User: My target is a fimbrial protein from Pseudomonadota, possibly a single domain of it. Where does my antibody Fv sit on it?

Target: MNANPNRNFRMNVTGLEKLRYVACSSTLSISPKTVSFGAVASREAEMGKTIVERPFSITANKTCNSVYGLNARLSAVNASVSNADTLVPNDNPSVGIRLLDQQDSQRPLVFDREFVLVAPSPDQVVVKNFLAQLRWSTSQPKLGKFNAAATVDVYYK

Starting Fv: VH: EVKLVESGGGLVQPGGSRKLSCAASGFTFSDDRMAWVRQAPGKGPEWVAFIGLDNALIYYADTVTGRFTISRENAKNTLYLEMSSLRSEDTAMYYCAREAYIDDYHRVMDYWGQGTSVTVSS VL: DVVMTQTPLSLPVSLGDQASISCRSSQSLEYDENNNLLHWYLQKPGQSPKLLIYKASERFSGVPDRFSGSGSGTDFTLKISRVEAEDLGVYFCSQNRKKPNTFGGGTKLEIK

Modelled complex:
């Protein structure tokens, strides 16, 4: 019995390898790397209605205590972007995914736009908390699997 | 109409426990985030705990972390607050509140219950 | 945490007067150039808070137009153009721009 068809959002980090020559560098770890939304009932679907929300976090680890920040840019993978802030899986466009910063904003992160991930600080470990918000894109959804992803490109500042 | 009714308050000794309930009606309970907010006599409200659309997203005020547990039963349209290791500073009126989208992007606590009183006598 | 400071603490008025209540935040509540996440509530005696104004200036459903909110950044004002008996109670400002949500200490609007 597979009562849990994959309904996942995954975040992939890139760009940190290209900066390995920096004397003080950072790594990012994402927890969980794959956000599972679980089973979803479609009976009360309505465009824009929130279905479920799941937390995840990005932890930045610095190799030193130099004061610098990290900016980031999100890009869709195997998905399109709607309204600048909504990831729409290619394999099930009945849904959309917004990413929300839990701590200092209710507004969704905007894809393909650089934003501050970690403000400049001497702290060696910084945890940023987010929320993956699954929403309906239609009042007549097609139930099924989806596997959306985003790439996080990182920039030292 | 949106209605939130708290229950389970009362007098309790320091170190004791209480479980508060909030019965919701007049809206689709599972669509909205919920919060507990408390208000000591003569003071402004203080946010206590927040819960997302199910029990997966939970956040507490530092003043109650480790002592209070928020949860919800969407099938019963009910929000809970389990309080333990109660202190005199926990004495307050406890409100549940709905946090709903007020526009396409922003949420606000738009409806509050009538409150239930918790008194921790020293 | 964002500290919300209200003035005055008590505001005695006669019915029909204009009333003005101030709220100052320790950090900017600006979400973007047009949205400040500052909200106003009225708590009448023996009742729970009721939402009046959201996002600094938007009236909640059913709120009379004699209530108006203004301000941005860290400084906000609630005005009542003609106070009625039903307006008496304690007014609170609140922010949800930064977690945790925080509230002002209140301004009591009362009859002289």
């Amino acid at each position: 019995m597979n009562a849990n068809p994959n309904r996942n959002f995954r975040m992939n980090v890139t760009g940190l390898e290209k900066l390995r020559y920096v004397a003080c560098s950072s790594t990012l770890s994402i927890s969980p790397k794959t956000v599972s939304f679980g089973a979803v009932a479609s009976r009360e679907a309505e465009m824009g209605k929130t279905i479920v929300e799941r937390p995840f976090s990005i932890t930045a680890n610095k190799t030193c205590n130099s004061v610098y920040g990290l900016n980031a840019r999100l890009s869709a993978v195997n998905a399109s972007v709607s309204n600048a802030d909504t990831l729409v899986p290619n394999d099930n466009p009945s849904v959309g995914i917004r990413l929300l910063d839990q701590q200092d904003s209710q507004r969704p992160l905007v894809f393909d736009r650089e934003f501050v991930l970690v403000a400049p600080s001497p702290d060696q470990v910084v945890v940023k908390n987010f929320l993956a918000q699954l929403r309906w894109s239609t009042s007549q959804p097609k139930l099924g699997k989806f596997n959306a992803a985003a790439t996080v490109d990182v920039y030292y500042k | 109409e949106v209605k939130l009714v708290e229950s389970g308050g009362g007098l309790v000794q320091p170190g004791g426990s209480r479980k508060l309930s909030c019965a919701a009606s007049g809206f689709t309970f599972s669509d909205d985030r919920m919060a507990w907010v408390r208000q000591a006599p003569g003071k402004g409200p203080e946010w206590v705990a927040f819960i997302g659309l199910d029990n997966a997203l939970i956040y507490y005020a530092d003043t109650v972390t480790g002592r209070f547990t928020i949860s919800r039963e969407n099938a019963k349209n009910t929000l809970y607050l389990e309080m333990s290791s109660l202190r005199s500073e926990d004495t307050a009126m406890y409100y549940c509140a709905r946090e709903a989208y007020i526009d396409d992007y922003h949420r606000v606590m738009d409806y509050w219950g009538q409150g239930t009183s918790v008194t921790v006598s020293s | 945490d964002v500290v919300m400071t209200q003035t005055p603490l008590s505001l005695p008025v006669s019915l029909g007067d204009q009333a003005s209540i101030s709220c100052r935040s320790s950090q900017s509540l600006e979400y973007d150039e047009n949205n400040n996440l500052l909200h106003w509530y009225l708590q009448k005696p023996g009742q729970s808070p009721k939402l009046l104004i959201y996002k600094a200036s938007e009236r909640f459903s059913g709120v009379p137009d004699r209530f108006s909110g203004s301000g941005s950044g860290t400084d906000f004002t609630l005005k009542i153009s003609r106070v009625e008996a039903e307006d008496l109670g304690v007014y609170f400002c609140s922010q949800n721009r930064k977690k945790p949500n925080t509230f002002g200490g209140g301004t009591k609007l009362e009859i002289k």

Advisor: It is modelled across several strands and neighbouring loops. Heavy Asp31, Arg33 and Asp54 form salt bridges with target Lys49, Glu53 and Arg54, respectively. CDR-H3 reaches target Asp85, Arg98 and Gln133, while the light chain meets the target loop from Gln102 to Arg107. Numbering runs sequentially along each chain. All structures and binding effects here are computed predictions, not experimental findings.

User: Does heavy L53V make this Fv a better binder?

Advisor: No, it is predicted to be a worse one. Leu53 in CDR-H2 rests against target Thr50 and Glu53. Valine is shorter and may not reach them, though the mutant has no reliable pose to confirm that.

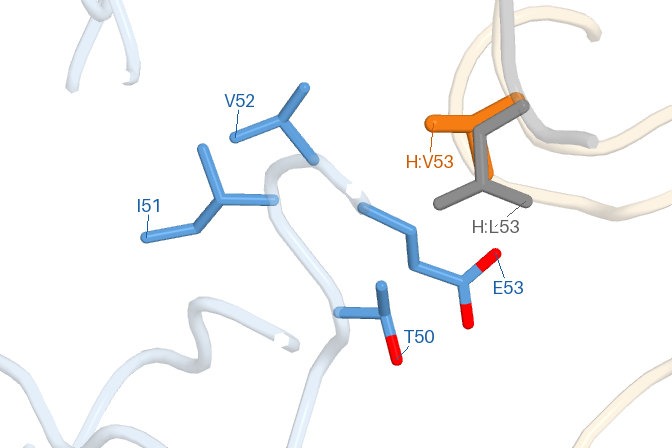
Heavy L53V beside target Thr50, Ile51, Val52 and Glu53, with the old side chain gray, the new one orange and target residues blue. Dashes in these pictures mark polar contacts in a single prediction; the text follows the consensus of the predictions, so the two can differ.

User: Were the Fv to carry heavy D32N, how would it fare against the parent?

Advisor: Likely worse. Asp32 in CDR-H1 has no lasting contact with the target, and the mutant cannot be placed with confidence, so contacts do not explain the cost of removing this charge.

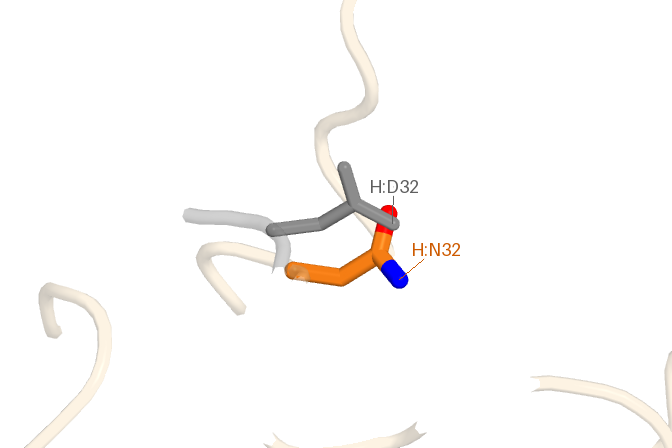
Heavy D32N, with no target residue near enough to draw.

User: Is it true that heavy D31E would leave binding unaffected?

Advisor: No, predicted binding drops. Asp31 in CDR-H1 lies against target Lys49 and pairs with its charge. The mutant's pose is uncertain, but glutamate keeps the charge and adds a methylene, which suggests that length matters here.

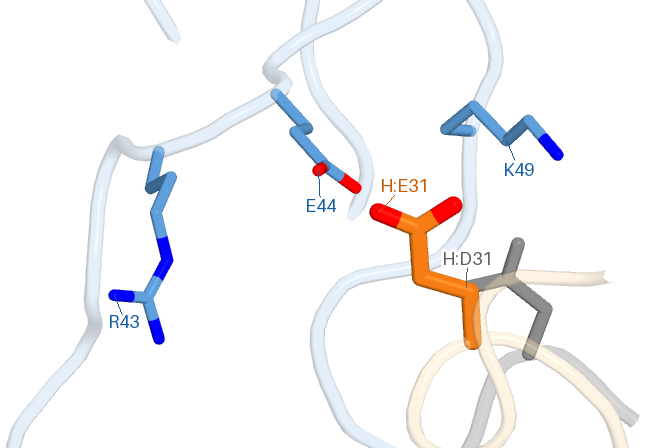
Heavy D31E with target Arg43, Glu44 and Lys49.

User: Would heavy H106V tighten or loosen the grip on the target?

Advisor: Tighten it, according to the prediction. His106 in CDR-H3 only grazes target Gln106, and valine makes no persistent contact. Nearby, heavy Arg33 gains a hydrogen bond to target Gln106 as heavy Arg107 loses its backbone bond to it. Light Y31 contacts change too: Tyr31 stops packing against target Gln106 and bonding to the backbone of target Arg107. The benefit may be indirect, with a small, beta-branched residue suiting the loop's shape. This mutant becomes the parent.

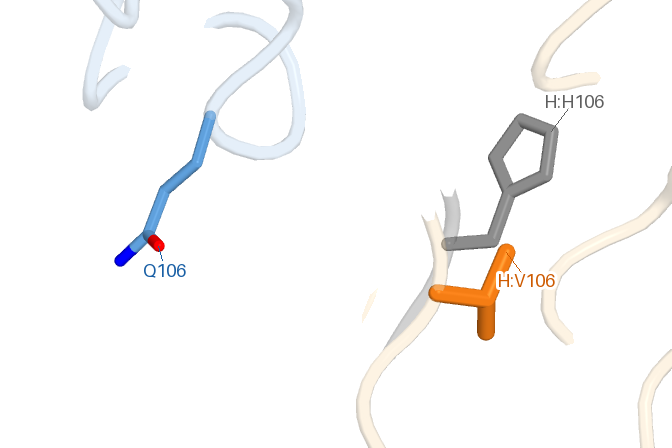
Heavy H106V next to target Gln106.

User: Is binding lost with heavy Y101F?

Advisor: Yes, predicted binding declines sharply. Tyr101 in CDR-H3 hydrogen-bonds to target Gln133, and the mutant finds no dependable pose. Phenylalanine lacks only the hydroxyl, so that group is probably an important anchor.

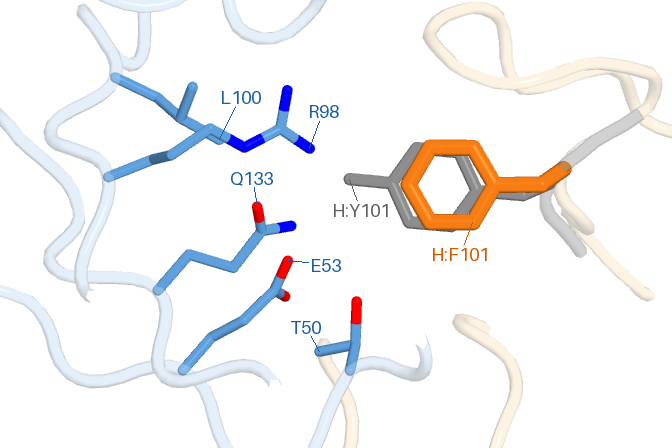
Heavy Y101F among target Glu53, Arg98, Leu100 and Gln133.

User: Does heavy L57M make it a better binder?

Advisor: No, a far worse one in the prediction. Leu57 in CDR-H2 makes a hydrophobic contact with target Leu131. Methionine is also nonpolar, but unbranched and more flexible, so it may fit less snugly. Its placement is too uncertain to tell.

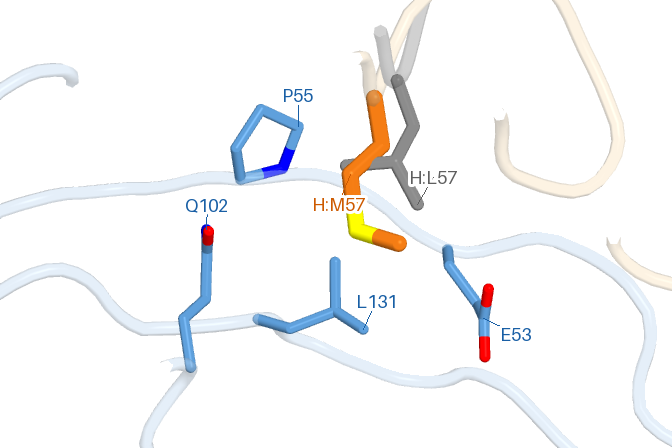
Heavy L57M with target Glu53, Pro55, Gln102 and Leu131.

User: With heavy Y105K, how would the Fv compare with the parent?

Advisor: Likely on par. Tyr105 in CDR-H3 hydrogen-bonds to target Asp85 and lies against Arg98 and Pro108, whereas lysine just brushes target Gln106. Also lost are the bonds from heavy Arg33 to target Gln106, heavy Asp104 to target Arg98, and heavy Arg107 to target Glu53. Heavy Arg107 and light Tyr31 regain contact with target Gln106, which may compensate. The parent keeps its tyrosine.

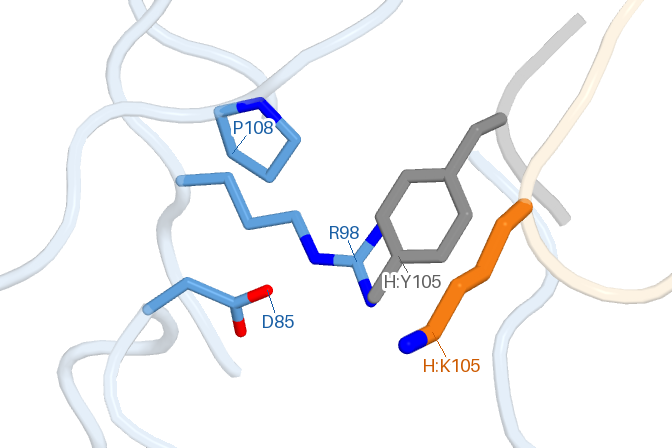
Heavy Y105K with target Asp85, Arg98 and Pro108.

User: Is it true that heavy Y59K would leave binding unchanged?

Advisor: Yes, predicted binding is essentially unchanged. Tyrosine and lysine at this CDR-H2 position both hydrogen-bond to target Gln102, so either seems able to do the job. Target Gln106 meanwhile trades heavy Arg33 for heavy Arg107 and light Tyr31. The substitution is not kept.

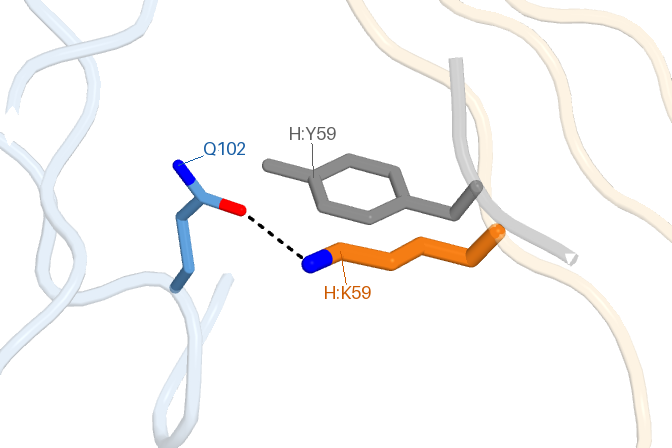
Heavy Y59K beside target Gln102.

User: Would heavy T28N tighten or loosen the grip?

Advisor: Neither is expected. Thr28 in CDR-H1 scarcely reaches target Glu44, and asparagine forms a hydrogen bond with it. At the rim of an interface, such a bond may be worth little more than the bonds to water it replaces. The parent stays as it is.

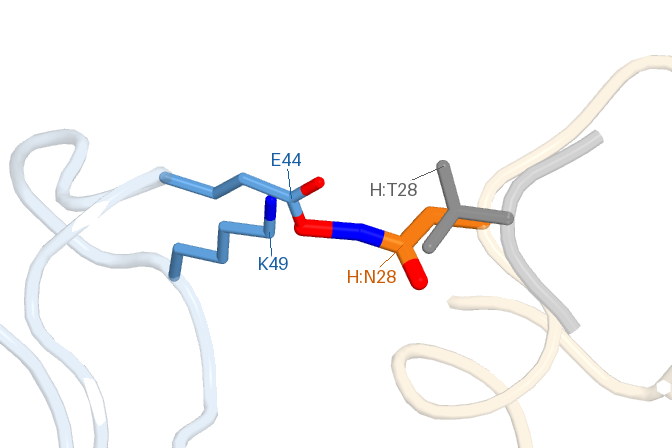
Heavy T28N near target Glu44 and Lys49.

User: Is binding lost with light K99N?

Advisor: No, the prediction is a gain. In the current parent, Lys99 in CDR-L3 only skims target Gln102. Asparagine hydrogen-bonds to that residue's backbone, and its own backbone pairs with that of target Gln103. Lysine makes both bonds in the starting Fv, so these are recovered contacts, and the short, neutral amide may settle more easily against this loop. The substitution joins heavy H106V in the parent.

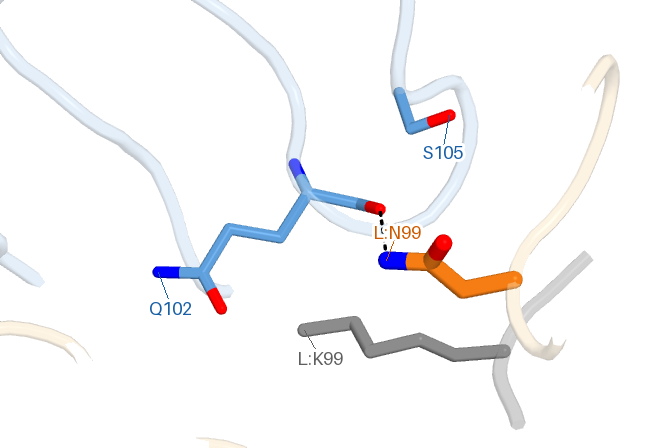
Light K99N with target Gln102 and Ser105.

User: Does heavy V106L make this a better binder?

Advisor: No, it is modelled as a much worse one. Both residues make only glancing contact with target Gln106, but with leucine, heavy Asp104 loses its backbone hydrogen bond to target Arg98. Since valine outperforms both histidine and leucine, its compact shape may help hold CDR-H3 in position.

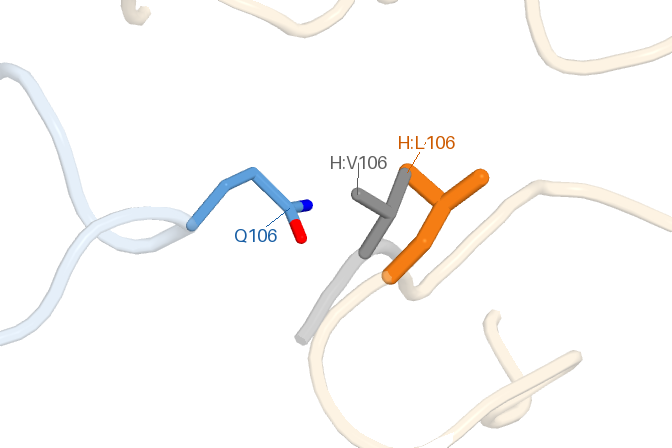
Heavy V106L next to target Gln106.

User: Were the Fv to carry heavy Y105S, how would it fare?

Advisor: Likely far worse than the parent. Here the tyrosine hydrogen-bonds to target Asp85 and Arg98 and packs against both, as well as target Pro108. Serine manages only a faint contact with target Gln106, and the backbone bond from heavy Asp104 to target Arg98 disappears. Lysine is tolerated in the earlier parent, so a ring is not always required. The difference may be that serine brings no compensating contacts.

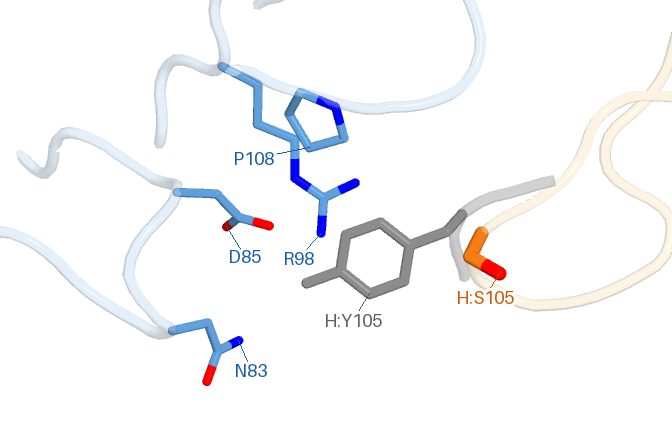
Heavy Y105S with target Asn83, Asp85, Arg98 and Pro108.

User: Is it true that light R97P would have no effect on binding?

Advisor: No, computed binding falls steeply. Arg97 in CDR-L3 forms a salt bridge with target Asp104, despite lying near the like charge of target Arg107. The proline mutant instead makes backbone hydrogen bonds to target Ser105, and adds packing of heavy Leu57 against target Pro55 and heavy Arg107 against target Gln106. Those gains apparently cannot repay the lost charge pair, and proline may also strain the loop.

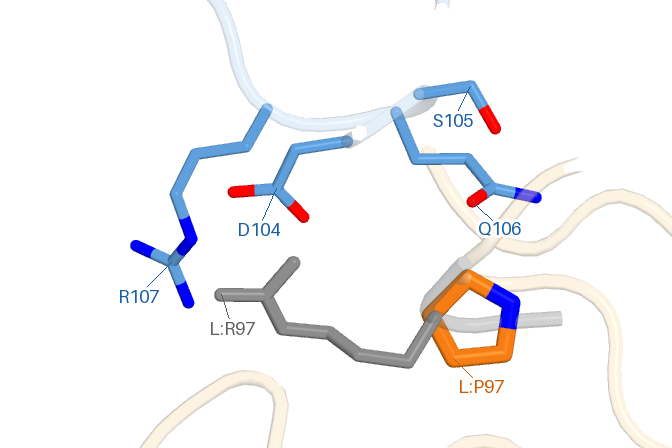
Light R97P alongside target Asp104, Ser105, Gln106 and Arg107.

User: Would heavy R33N tighten or loosen the grip?

Advisor: It is predicted to loosen it greatly. Arg33 in CDR-H1 pairs with target Glu53, and the mutant has no trustworthy pose. Asparagine offers neither the charge nor the reach of arginine, so losing the salt bridge is the probable cause.

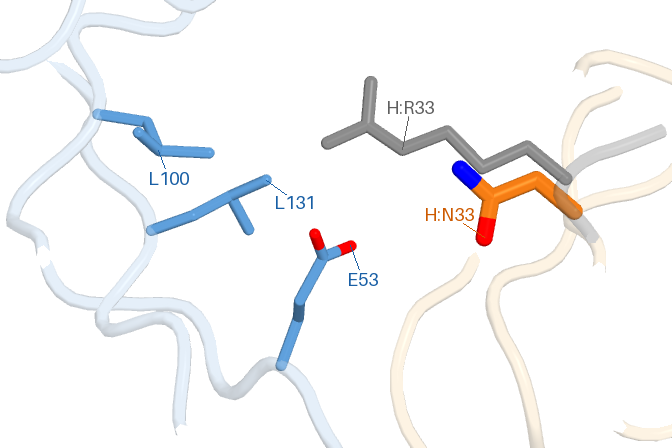
Heavy R33N with target Glu53, Leu100 and Leu131.

User: Is binding lost with light K98L?

Advisor: No, modelled binding improves. Lys98 in CDR-L3 hardly meets target Gln103 and Asp104, while leucine packs against that aspartate. Lysine forms no salt bridge there, and light Arg97 already supplies one, so a close fit seems more useful than a second positive charge. This substitution is kept.

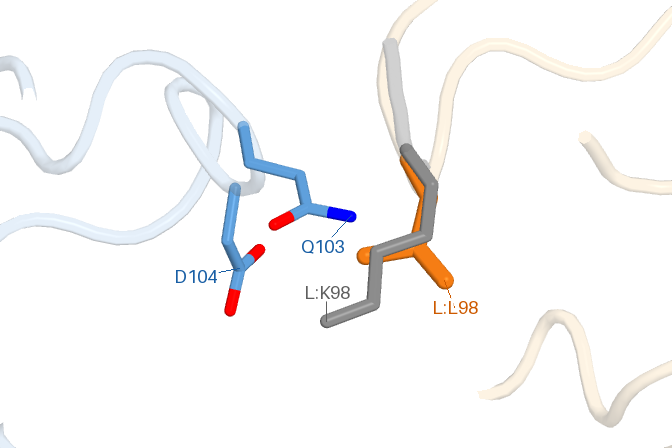
Light K98L beside target Gln103 and Asp104.

User: Which design comes out best overall?

Advisor: The Fv with heavy H106V + light K98L + light K99N, which is predicted to bind far better than the starting one.

Final Fv: VH: EVKLVESGGGLVQPGGSRKLSCAASGFTFSDDRMAWVRQAPGKGPEWVAFIGLDNALIYYADTVTGRFTISRENAKNTLYLEMSSLRSEDTAMYYCAREAYIDDYVRVMDYWGQGTSVTVSS VL: DVVMTQTPLSLPVSLGDQASISCRSSQSLEYDENNNLLHWYLQKPGQSPKLLIYKASERFSGVPDRFSGSGSGTDFTLKISRVEAEDLGVYFCSQNRLNPNTFGGGTKLEIK

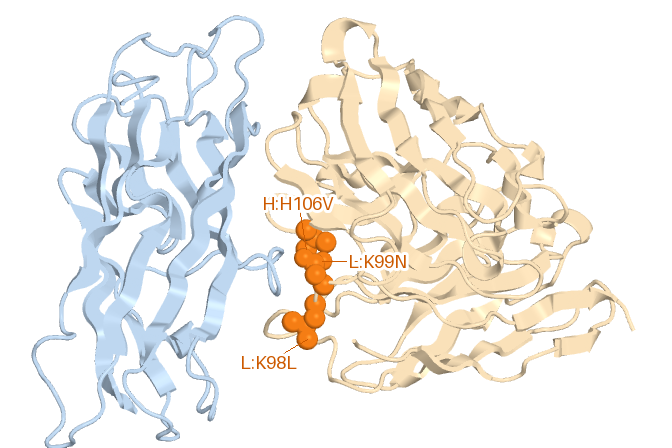
The whole final complex, with the target pale blue, the binder pale orange and the side chains that differ from the start as orange spheres.

User: What does this target want from a binder?

Advisor: The predictions favor matched charges: heavy Asp31 for target Lys49, heavy Arg33 for target Glu53, and light Arg97 for target Asp104. Heavy Asp54 also pairs with target Arg54, though no mutant tests it. They favor leucines at heavy 53 and 57 against target Thr50 and Leu131, and a tyrosine hydroxyl at heavy 101 for target Gln133. Heavy Tyr105 covers target Asp85, Arg98 and Pro108, with compact valine preferred beside it at heavy 106. Along the target loop from Gln102 to Asp104, they favor leucine for packing at light 98 and asparagine for backbone bonding at light 99.

They argue against removing the tested salt bridges, neutralizing heavy Asp32, shrinking heavy Tyr105 to serine or enlarging heavy Val106. Even conservative substitutions such as heavy D31E, L53V, L57M and Y101F lower predicted binding, so the main contacts appear to need a particular length and shape as well as suitable chemistry.